# Shaping a minibinder against the G39P N-terminal domain

A phenylalanine sits one residue from the end of the target, on a proline-rich tail. The target is a replicative helicase inhibitor G39P N-terminal domain-containing protein from Bacillaceae, and the binder is an 89-residue helical miniprotein.

Target sequence: MTLEQVEQILNTINAAYARFEVTDERMVLWTELLQDMDYEKVNYRLKQHIKNNKFPPSIAEISVYEAPKNEHLEKVKQWEREGAERIEREKNRPKPPNPFA

Starting binder: MSEKERKELAKELIKKIDYLKSETDDEEFKRSLRVNREYLEAVIEGKDEKLSKLIKRIIKAVAKASKKKYANESKEYKIYFKLLKKVIN

The two are predicted to dock like this:
């Protein structure tokens, strides 16, 4: 989710609920947590919440947690190591040059 | 600072962000770096003036919180946040 999409979520809640304050602390936390979520799915859940609830949502009520399939493969990789050709994880991925030198 | 100098610093900061993301396992820090990167790309493209007041407030709040939490962890983090402040302000 982009910053513009995070803004849209916050503006929608603020438009629907008079008692939803957008504080700096809320902006930091909600941006951090929403950033990895799918905008379309979060926005859909938000609109359903607005239709059915008189109080602003908690972030949990609109959150969409889809784990990337690659992260679920870690356990499969462990079981395959004894017979698998997986030699290197991506330890040798090209890194950018150190711009601090 | 001139607009040309500001855009050049933003390009350097993006390189620093990409390096820092490759070195850390801290997912919270990586998410804050992504916010900073998105803003810096807008600066390079000359689009930062068109950002809404709310987006500009989000960017400042995230940078302030991230600096408070991470700046003292290394020289590289201190340098990064010092330079970032010049572009945001």
């Amino acid at each position: 989710m982009t910053l513009e999409q995070v803004e849209q979520i916050l503006n929608t809640i603020n438009a629907a609920y008079a008692r939803f304050e957008v504080t700096d602390e809320r902006m930091v936390l909600w941006t951090e947590l929403l950033q990895d979520m799918d905008y379309e799915k979060v926005n859909y859940r938000l609109k359903q919440h607005i239709k059915n609830n008189k109080f602003p949502p908690s972030i949990a009520e609109i959150s969409v947690y889809e784990a990337p399939k690659n992260e679920h493969l870690e356990k499969v990789k462990q079981w395959e190591r004894e017979g698998a050709e997986r030699i290197e994880r991506e330890k040798n991925r090209p890194k950018p040059p150190n711009p601090f030198a | 600072m001139s607009e040309k100098e500001r855009k050049e610093l933003a390009k350097e900061l993006i390189k620093k962000i990409d390096y820092l993301k490759s070195e850390t396992d801290d997912e919270e820090f990586k998410r804050s770096l992504r916010v900073n990167r998105e803003y810096l790309e807008a600066v390079i493209e000359g689009k930062d003036e068109k950002l809404s007041k709310l987006i500009k407030r989000i960017i400042k709040a995230v940078a302030k919180a991230s600096k408070k939490k991470y700046a003292n962890e290394s020289k590289e983090y201190k340098i990064y946040f010092k330079l970032l402040k010049k572009v945001i302000n």

Binder helices 1 and 4 meet that phenylalanine, F100, while helices 2 and 3 lie against the target's largely acidic N-terminal helices. Every structure and binding outcome here is a prediction, with no experimental measurement behind it. Each step modifies the working design, the best so far, and is compared with it.

## Step 1: L54V

Binder L54, in helix 3, packs on target E7. L54V appears inconsequential for predicted binding. Valine keeps the contact, so a shorter hydrophobic side chain seems sufficient. The working design retains leucine.

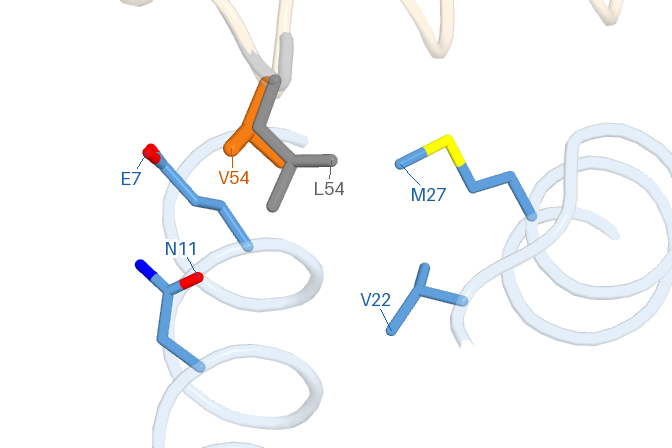
L54V near target E7, N11, V22 and M27, with the old side chain gray, the new one orange and target residues blue. The close-ups each come from a single predicted structure, whose polar contacts are dashed; some don't hold up in repeat predictions, and the text doesn't count them.

## Step 2: I59G and I79T

Binder I59 (helix 3) rests on target L3, and I79 (helix 4) on target F100. This variant's predicted binding is weaker than the working design's. T79 still meets F100, but G59 makes no lasting contact, and binder R31 loses its salt bridges. Glycine may loosen the helix, or threonine may suit the aromatic ring less well; the pair cannot separate these.

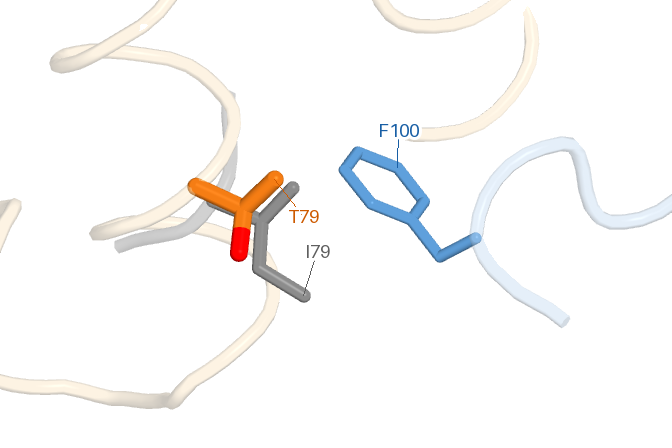
I79T beside target F100.

## Step 3: E38A

Binder E38, in helix 2, packs on target L3 and hydrogen-bonds to its backbone. E38A is a predicted setback for binding. Alanine only grazes L3, which suggests that this position needs reach and a polar tip.

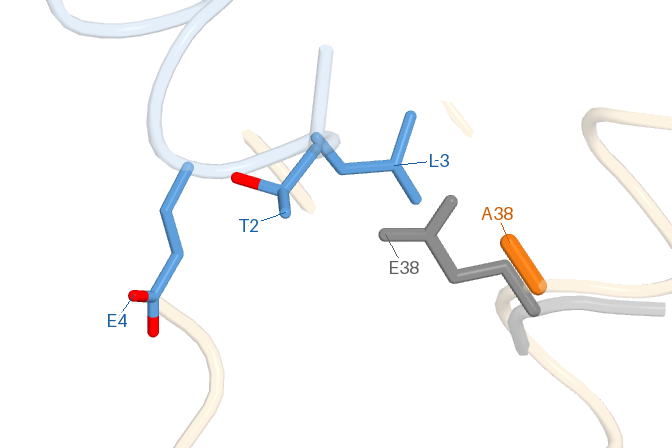
E38A with target T2, L3 and E4.

## Step 4: Y19R and I59M

Binder Y19, in helix 1, lies against target N98, P99 and F100, while I59 touches target L3. The pair appears detrimental to predicted binding. M59 keeps its contact, whereas R19 finds no stable partner. Losing a ring that fits against proline and phenylalanine is a plausible cause, though methionine may contribute.

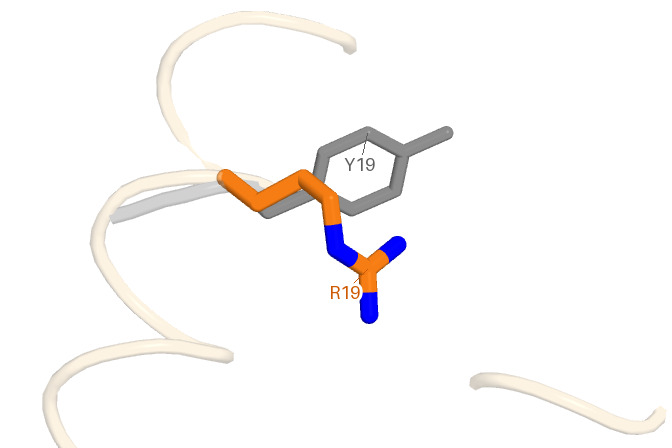
Y19R, with the old binder laid onto the new pose and no target residue close enough to draw.

## Step 5: I55T

Binder I55, in helix 3, packs on target E4 and E7. The variant's computed binding is weaker than the working design's. Threonine hydrogen-bonds to E7 but gives up the packing, apparently a poor exchange. Even glutamates offer nonpolar stems for a hydrophobic residue to cover.

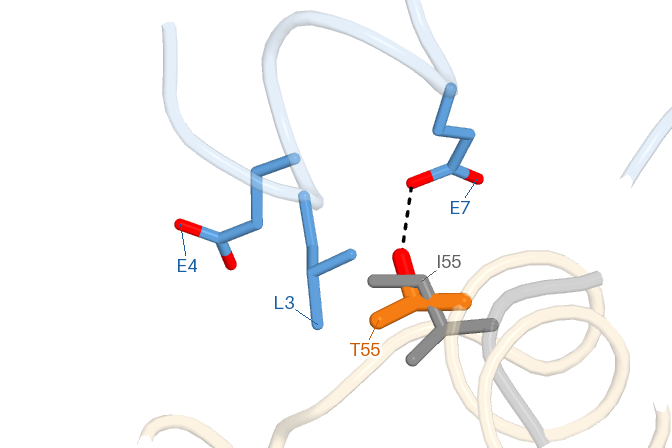
I55T with target L3, E4 and E7.

## Step 6: L20F

Binder L20, in helix 1, touches target F100. L20F is predicted to be neutral for binding and is not kept. The new ring makes no consistent target contact, so the original one probably contributes little.

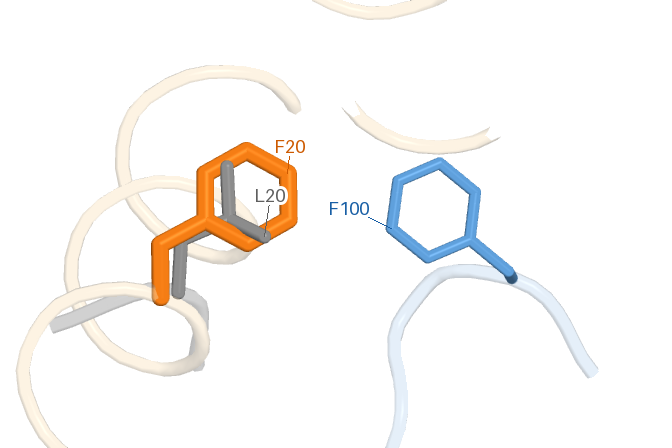
L20F near target F100.

## Step 7: R31A

Binder R31, in helix 2, forms salt bridges with target E32 and D36, packs on E32 and Q35, and makes a backbone hydrogen bond to Q35. R31A appears beneficial to predicted binding and joins the working design. Alanine still packs on E32, and binder I55 gains contact with target L3. The lost salt bridges make this surprising; perhaps a small, helix-favoring residue lets the surfaces settle together.

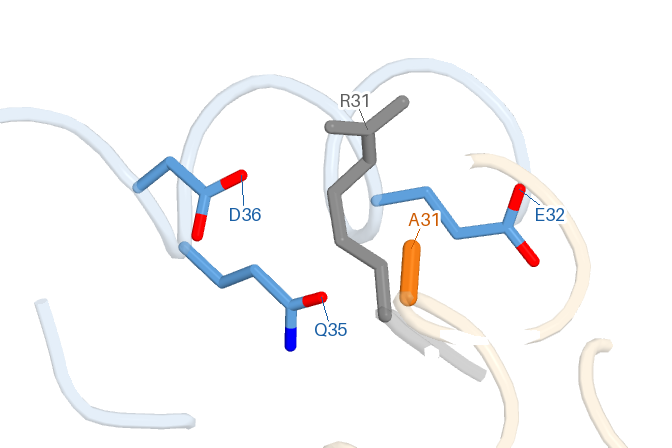
R31A with target E32, Q35 and D36.

## Step 8: E76D

Binder E76, in helix 4, hydrogen-bonds to target N98 and packs on target F100. The variant's predicted binding is on par with the working design's, so E76 stays. Aspartate keeps the packing without the hydrogen bond, which seems dispensable.

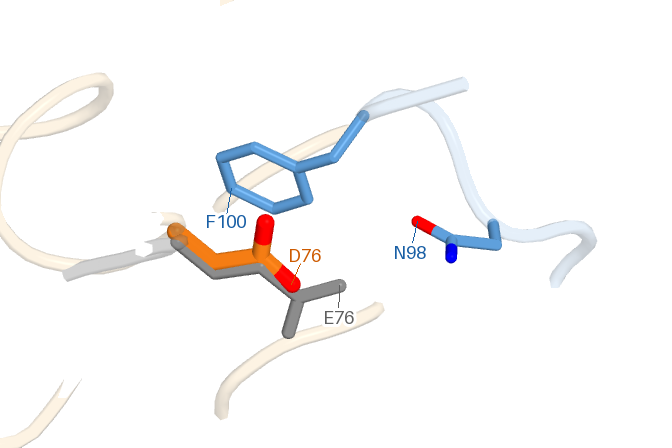
E76D with target N98 and F100.

## Step 9: L20Y

Tyrosine replaces binder L20, the neighbor of target F100. The change is neutral for modelled binding and is set aside. Y20 does not settle on the target, and binder K16 loses its hold on target P99 and F100. This edge of the interface seems tolerant.

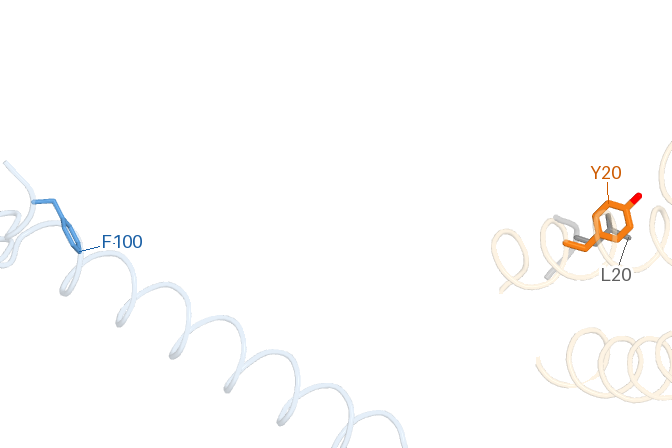
L20Y near target F100.

## Step 10: A31E

Binder A31 packs on target E32. A31E appears strongly detrimental to predicted binding. The glutamate loses that packing and sits close to target D36, so repulsion between like charges is the likely reason.

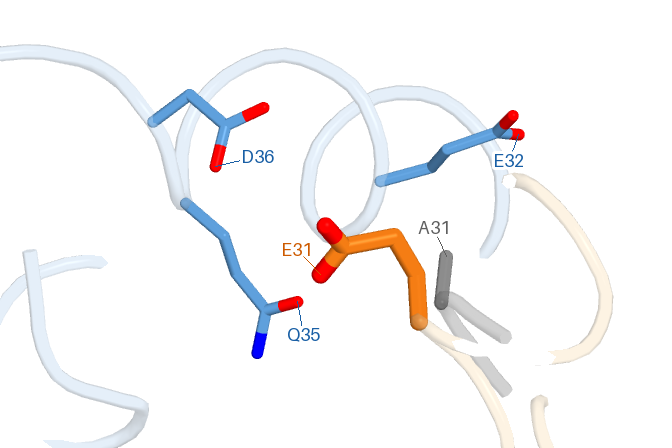
A31E with target E32, Q35 and D36.

## Step 11: S52Q and E76N

Binder S52, in a loop, hydrogen-bonds to target E7, and E76 contacts target N98 and F100. This variant's predicted binding is far weaker than the working design's. Its placement is too uncertain to read contacts. Position 76 tolerates aspartate, which casts suspicion on the bulkier Q52, but asparagine also removes a charge, so neither is cleared.

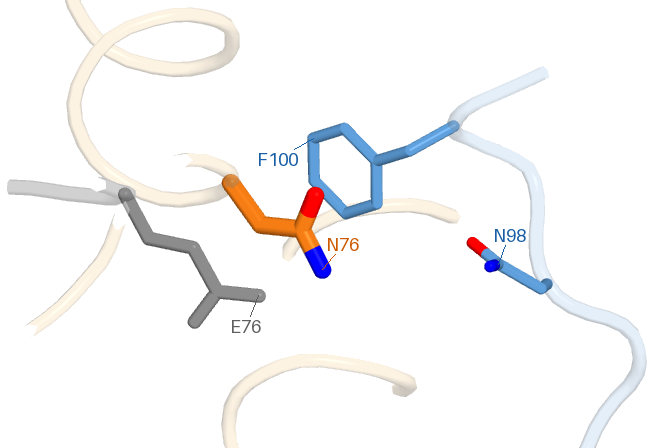
E76N with target N98 and F100.

## Step 12: K16F and S22A

In helix 1, binder K16 packs on target P99 and F100 and hydrogen-bonds to the P99 backbone, while S22 brushes target P96. The pair is a neutral change for predicted binding and is not adopted. F16 covers target N98, P99 and F100, and A22 remains peripheral. Binder Y19 shifts toward P96 and, like L20, leaves F100, so gains and losses may cancel.

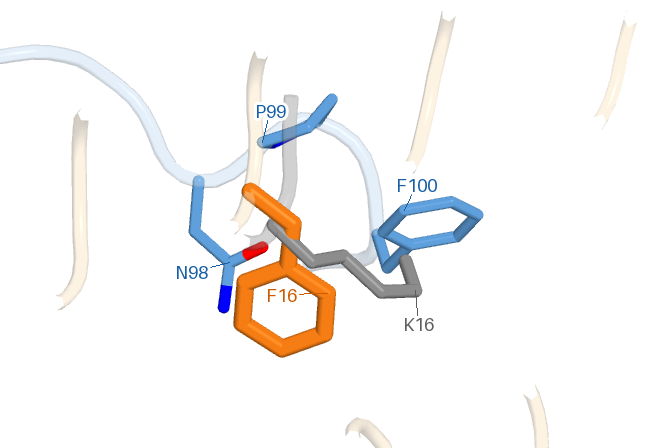
K16F with target N98, P99 and F100.

## Step 13: E38K

Binder E38 now packs on target T2 and L3, with its hydrogen bond to the L3 backbone intact. E38K appears beneficial to predicted binding and is carried forward. Lysine packs on L3 and hydrogen-bonds to target Q35. It has the reach that alanine lacks, and its positive charge may suit the acidic surroundings.

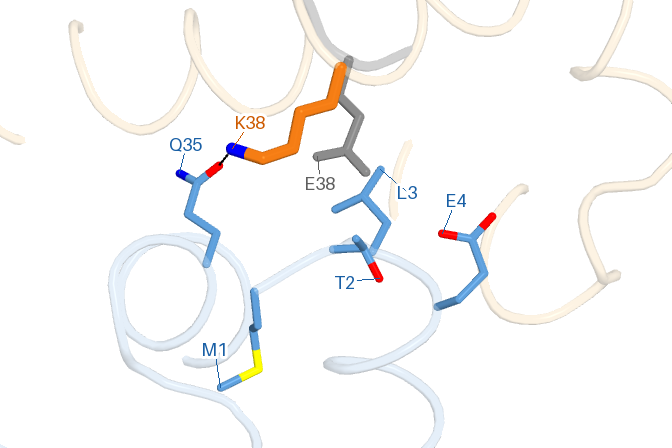
E38K with target M1, T2, L3, E4 and Q35.

## Step 14: A31N and V62I

Binder A31 packs on target E32 and makes a backbone hydrogen bond to target Q35; V62, in helix 3, rests on target V28. The variant's computed binding is far weaker than the working design's. No reliable arrangement emerges, so contacts offer no explanation. Both side chains grow, and either might crowd the target helix.

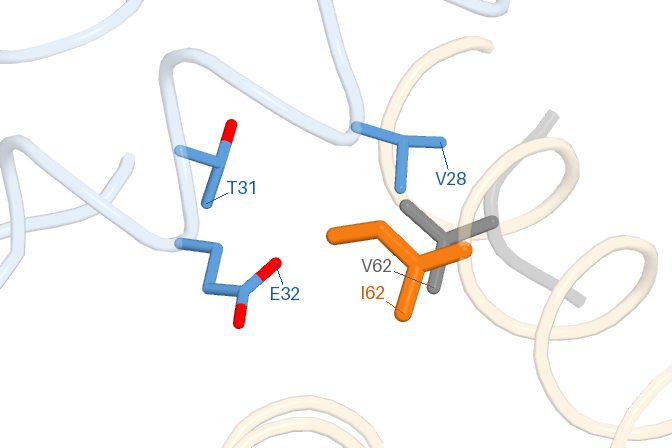
V62I with target V28, T31 and E32.

## Step 15: K15P and E28K

Binder K15 (helix 1) skims target P99, and E28 (helix 2) sits near the like-charged target E32. Together the substitutions are neutral for predicted binding, and neither is kept. P15 stays marginal, while K28 forms a salt bridge with E32. That bridge may be worth little, or proline's strain on the helix may offset it.

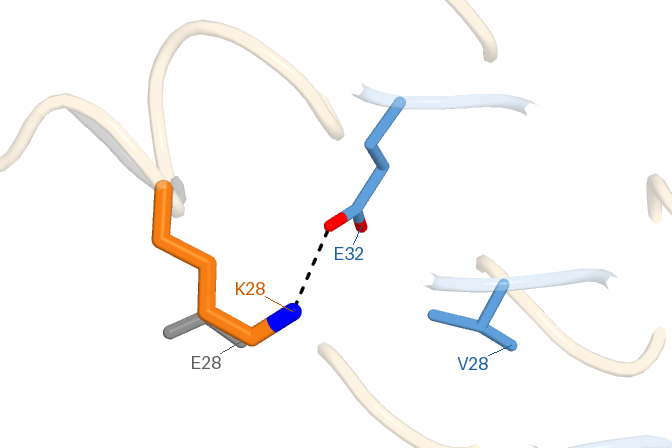
E28K with target V28 and E32.

## Step 16: Y39W and E76D

Binder Y39, in helix 2, has no regular target partner, while E76 contacts target N98 and F100. The pair appears beneficial to predicted binding, and both enter the working design. W39 just reaches target L3, D76 keeps only the F100 contact, and binder V35 gains packing on target E32. E76D alone is neutral in an earlier background, which hints at the tryptophan, but its slight contact hardly explains the gain.

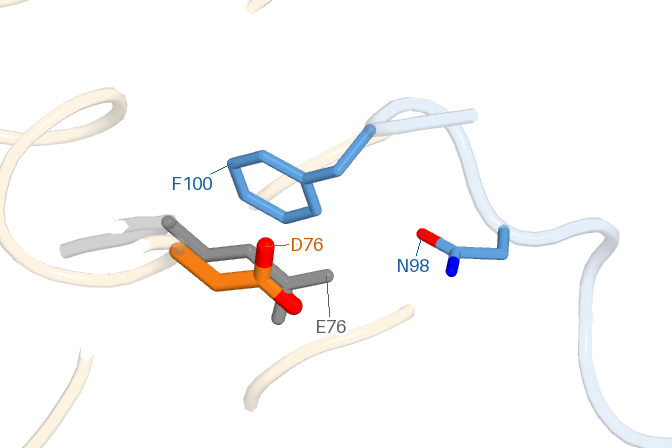
E76D with target N98 and F100.

## Step 17: E23D and V62R

Binder E23, in helix 1, packs on target K95 and forms a salt bridge with it; V62 touches target V28. This variant's predicted binding is far weaker than the working design's, and it has no dependable placement. Arginine may be too large and polar for the V28 contact, or aspartate too short to reach K95.

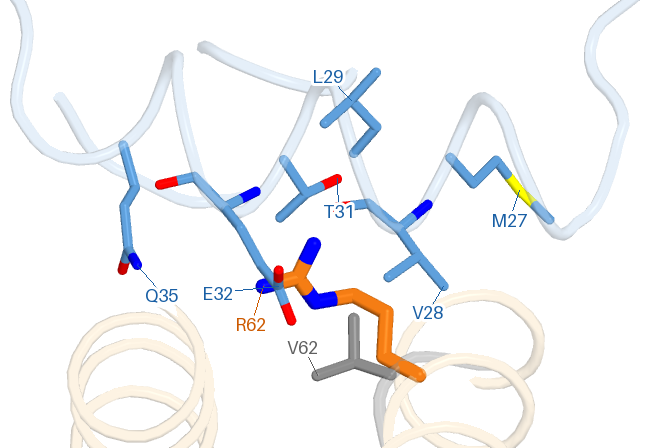
V62R near target V28, T31 and E32, with the variant laid onto the earlier design's pose.

## The resulting design

The best design carries R31A, E38K, Y39W and E76D. It is predicted to bind far better than the starting binder, with a confidently modelled interface.

Final binder: MSEKERKELAKELIKKIDYLKSETDDEEFKASLRVNRKWLEAVIEGKDEKLSKLIKRIIKAVAKASKKKYANESKDYKIYFKLLKKVIN

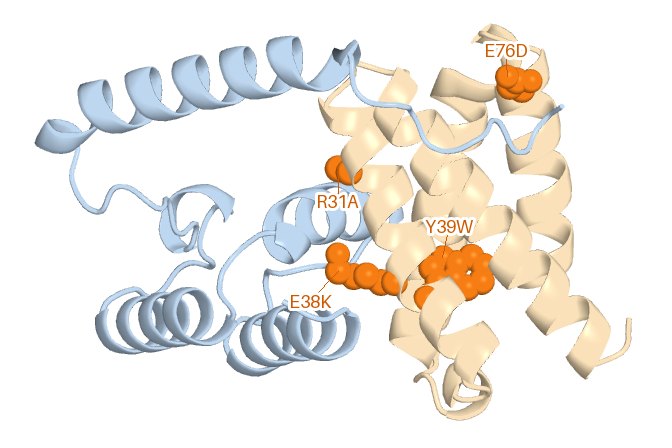
The final complex, with the target pale blue, the binder pale orange and side chains that differ from the start as orange spheres.

## What this target wants

On the target's helices, the predictions favor a small residue at binder position 31, facing target E32, and a long, polar-tipped lysine at 38, reaching target L3 and Q35. They prefer hydrophobic isoleucine to threonine at 55, against target L3, E4 and E7. Binder R34, R57 and I58 also line this surface, though none is varied here.

At the target's tail, the final model surrounds F100 with binder K16, Y19, L20, D76, I79 and Y80. An aromatic residue at 19 looks worth keeping, while 16 and 20 seem more forgiving. Evidence from paired substitutions tentatively supports W39 and leaving E23, S52, I59 and V62 alone.

The predictions disfavor an acid at 31, a stub at 38 and, less certainly, extra bulk at 62. They also caution against judging a design by its salt bridges and hydrogen bonds alone, since adding one need not help and losing one need not hurt.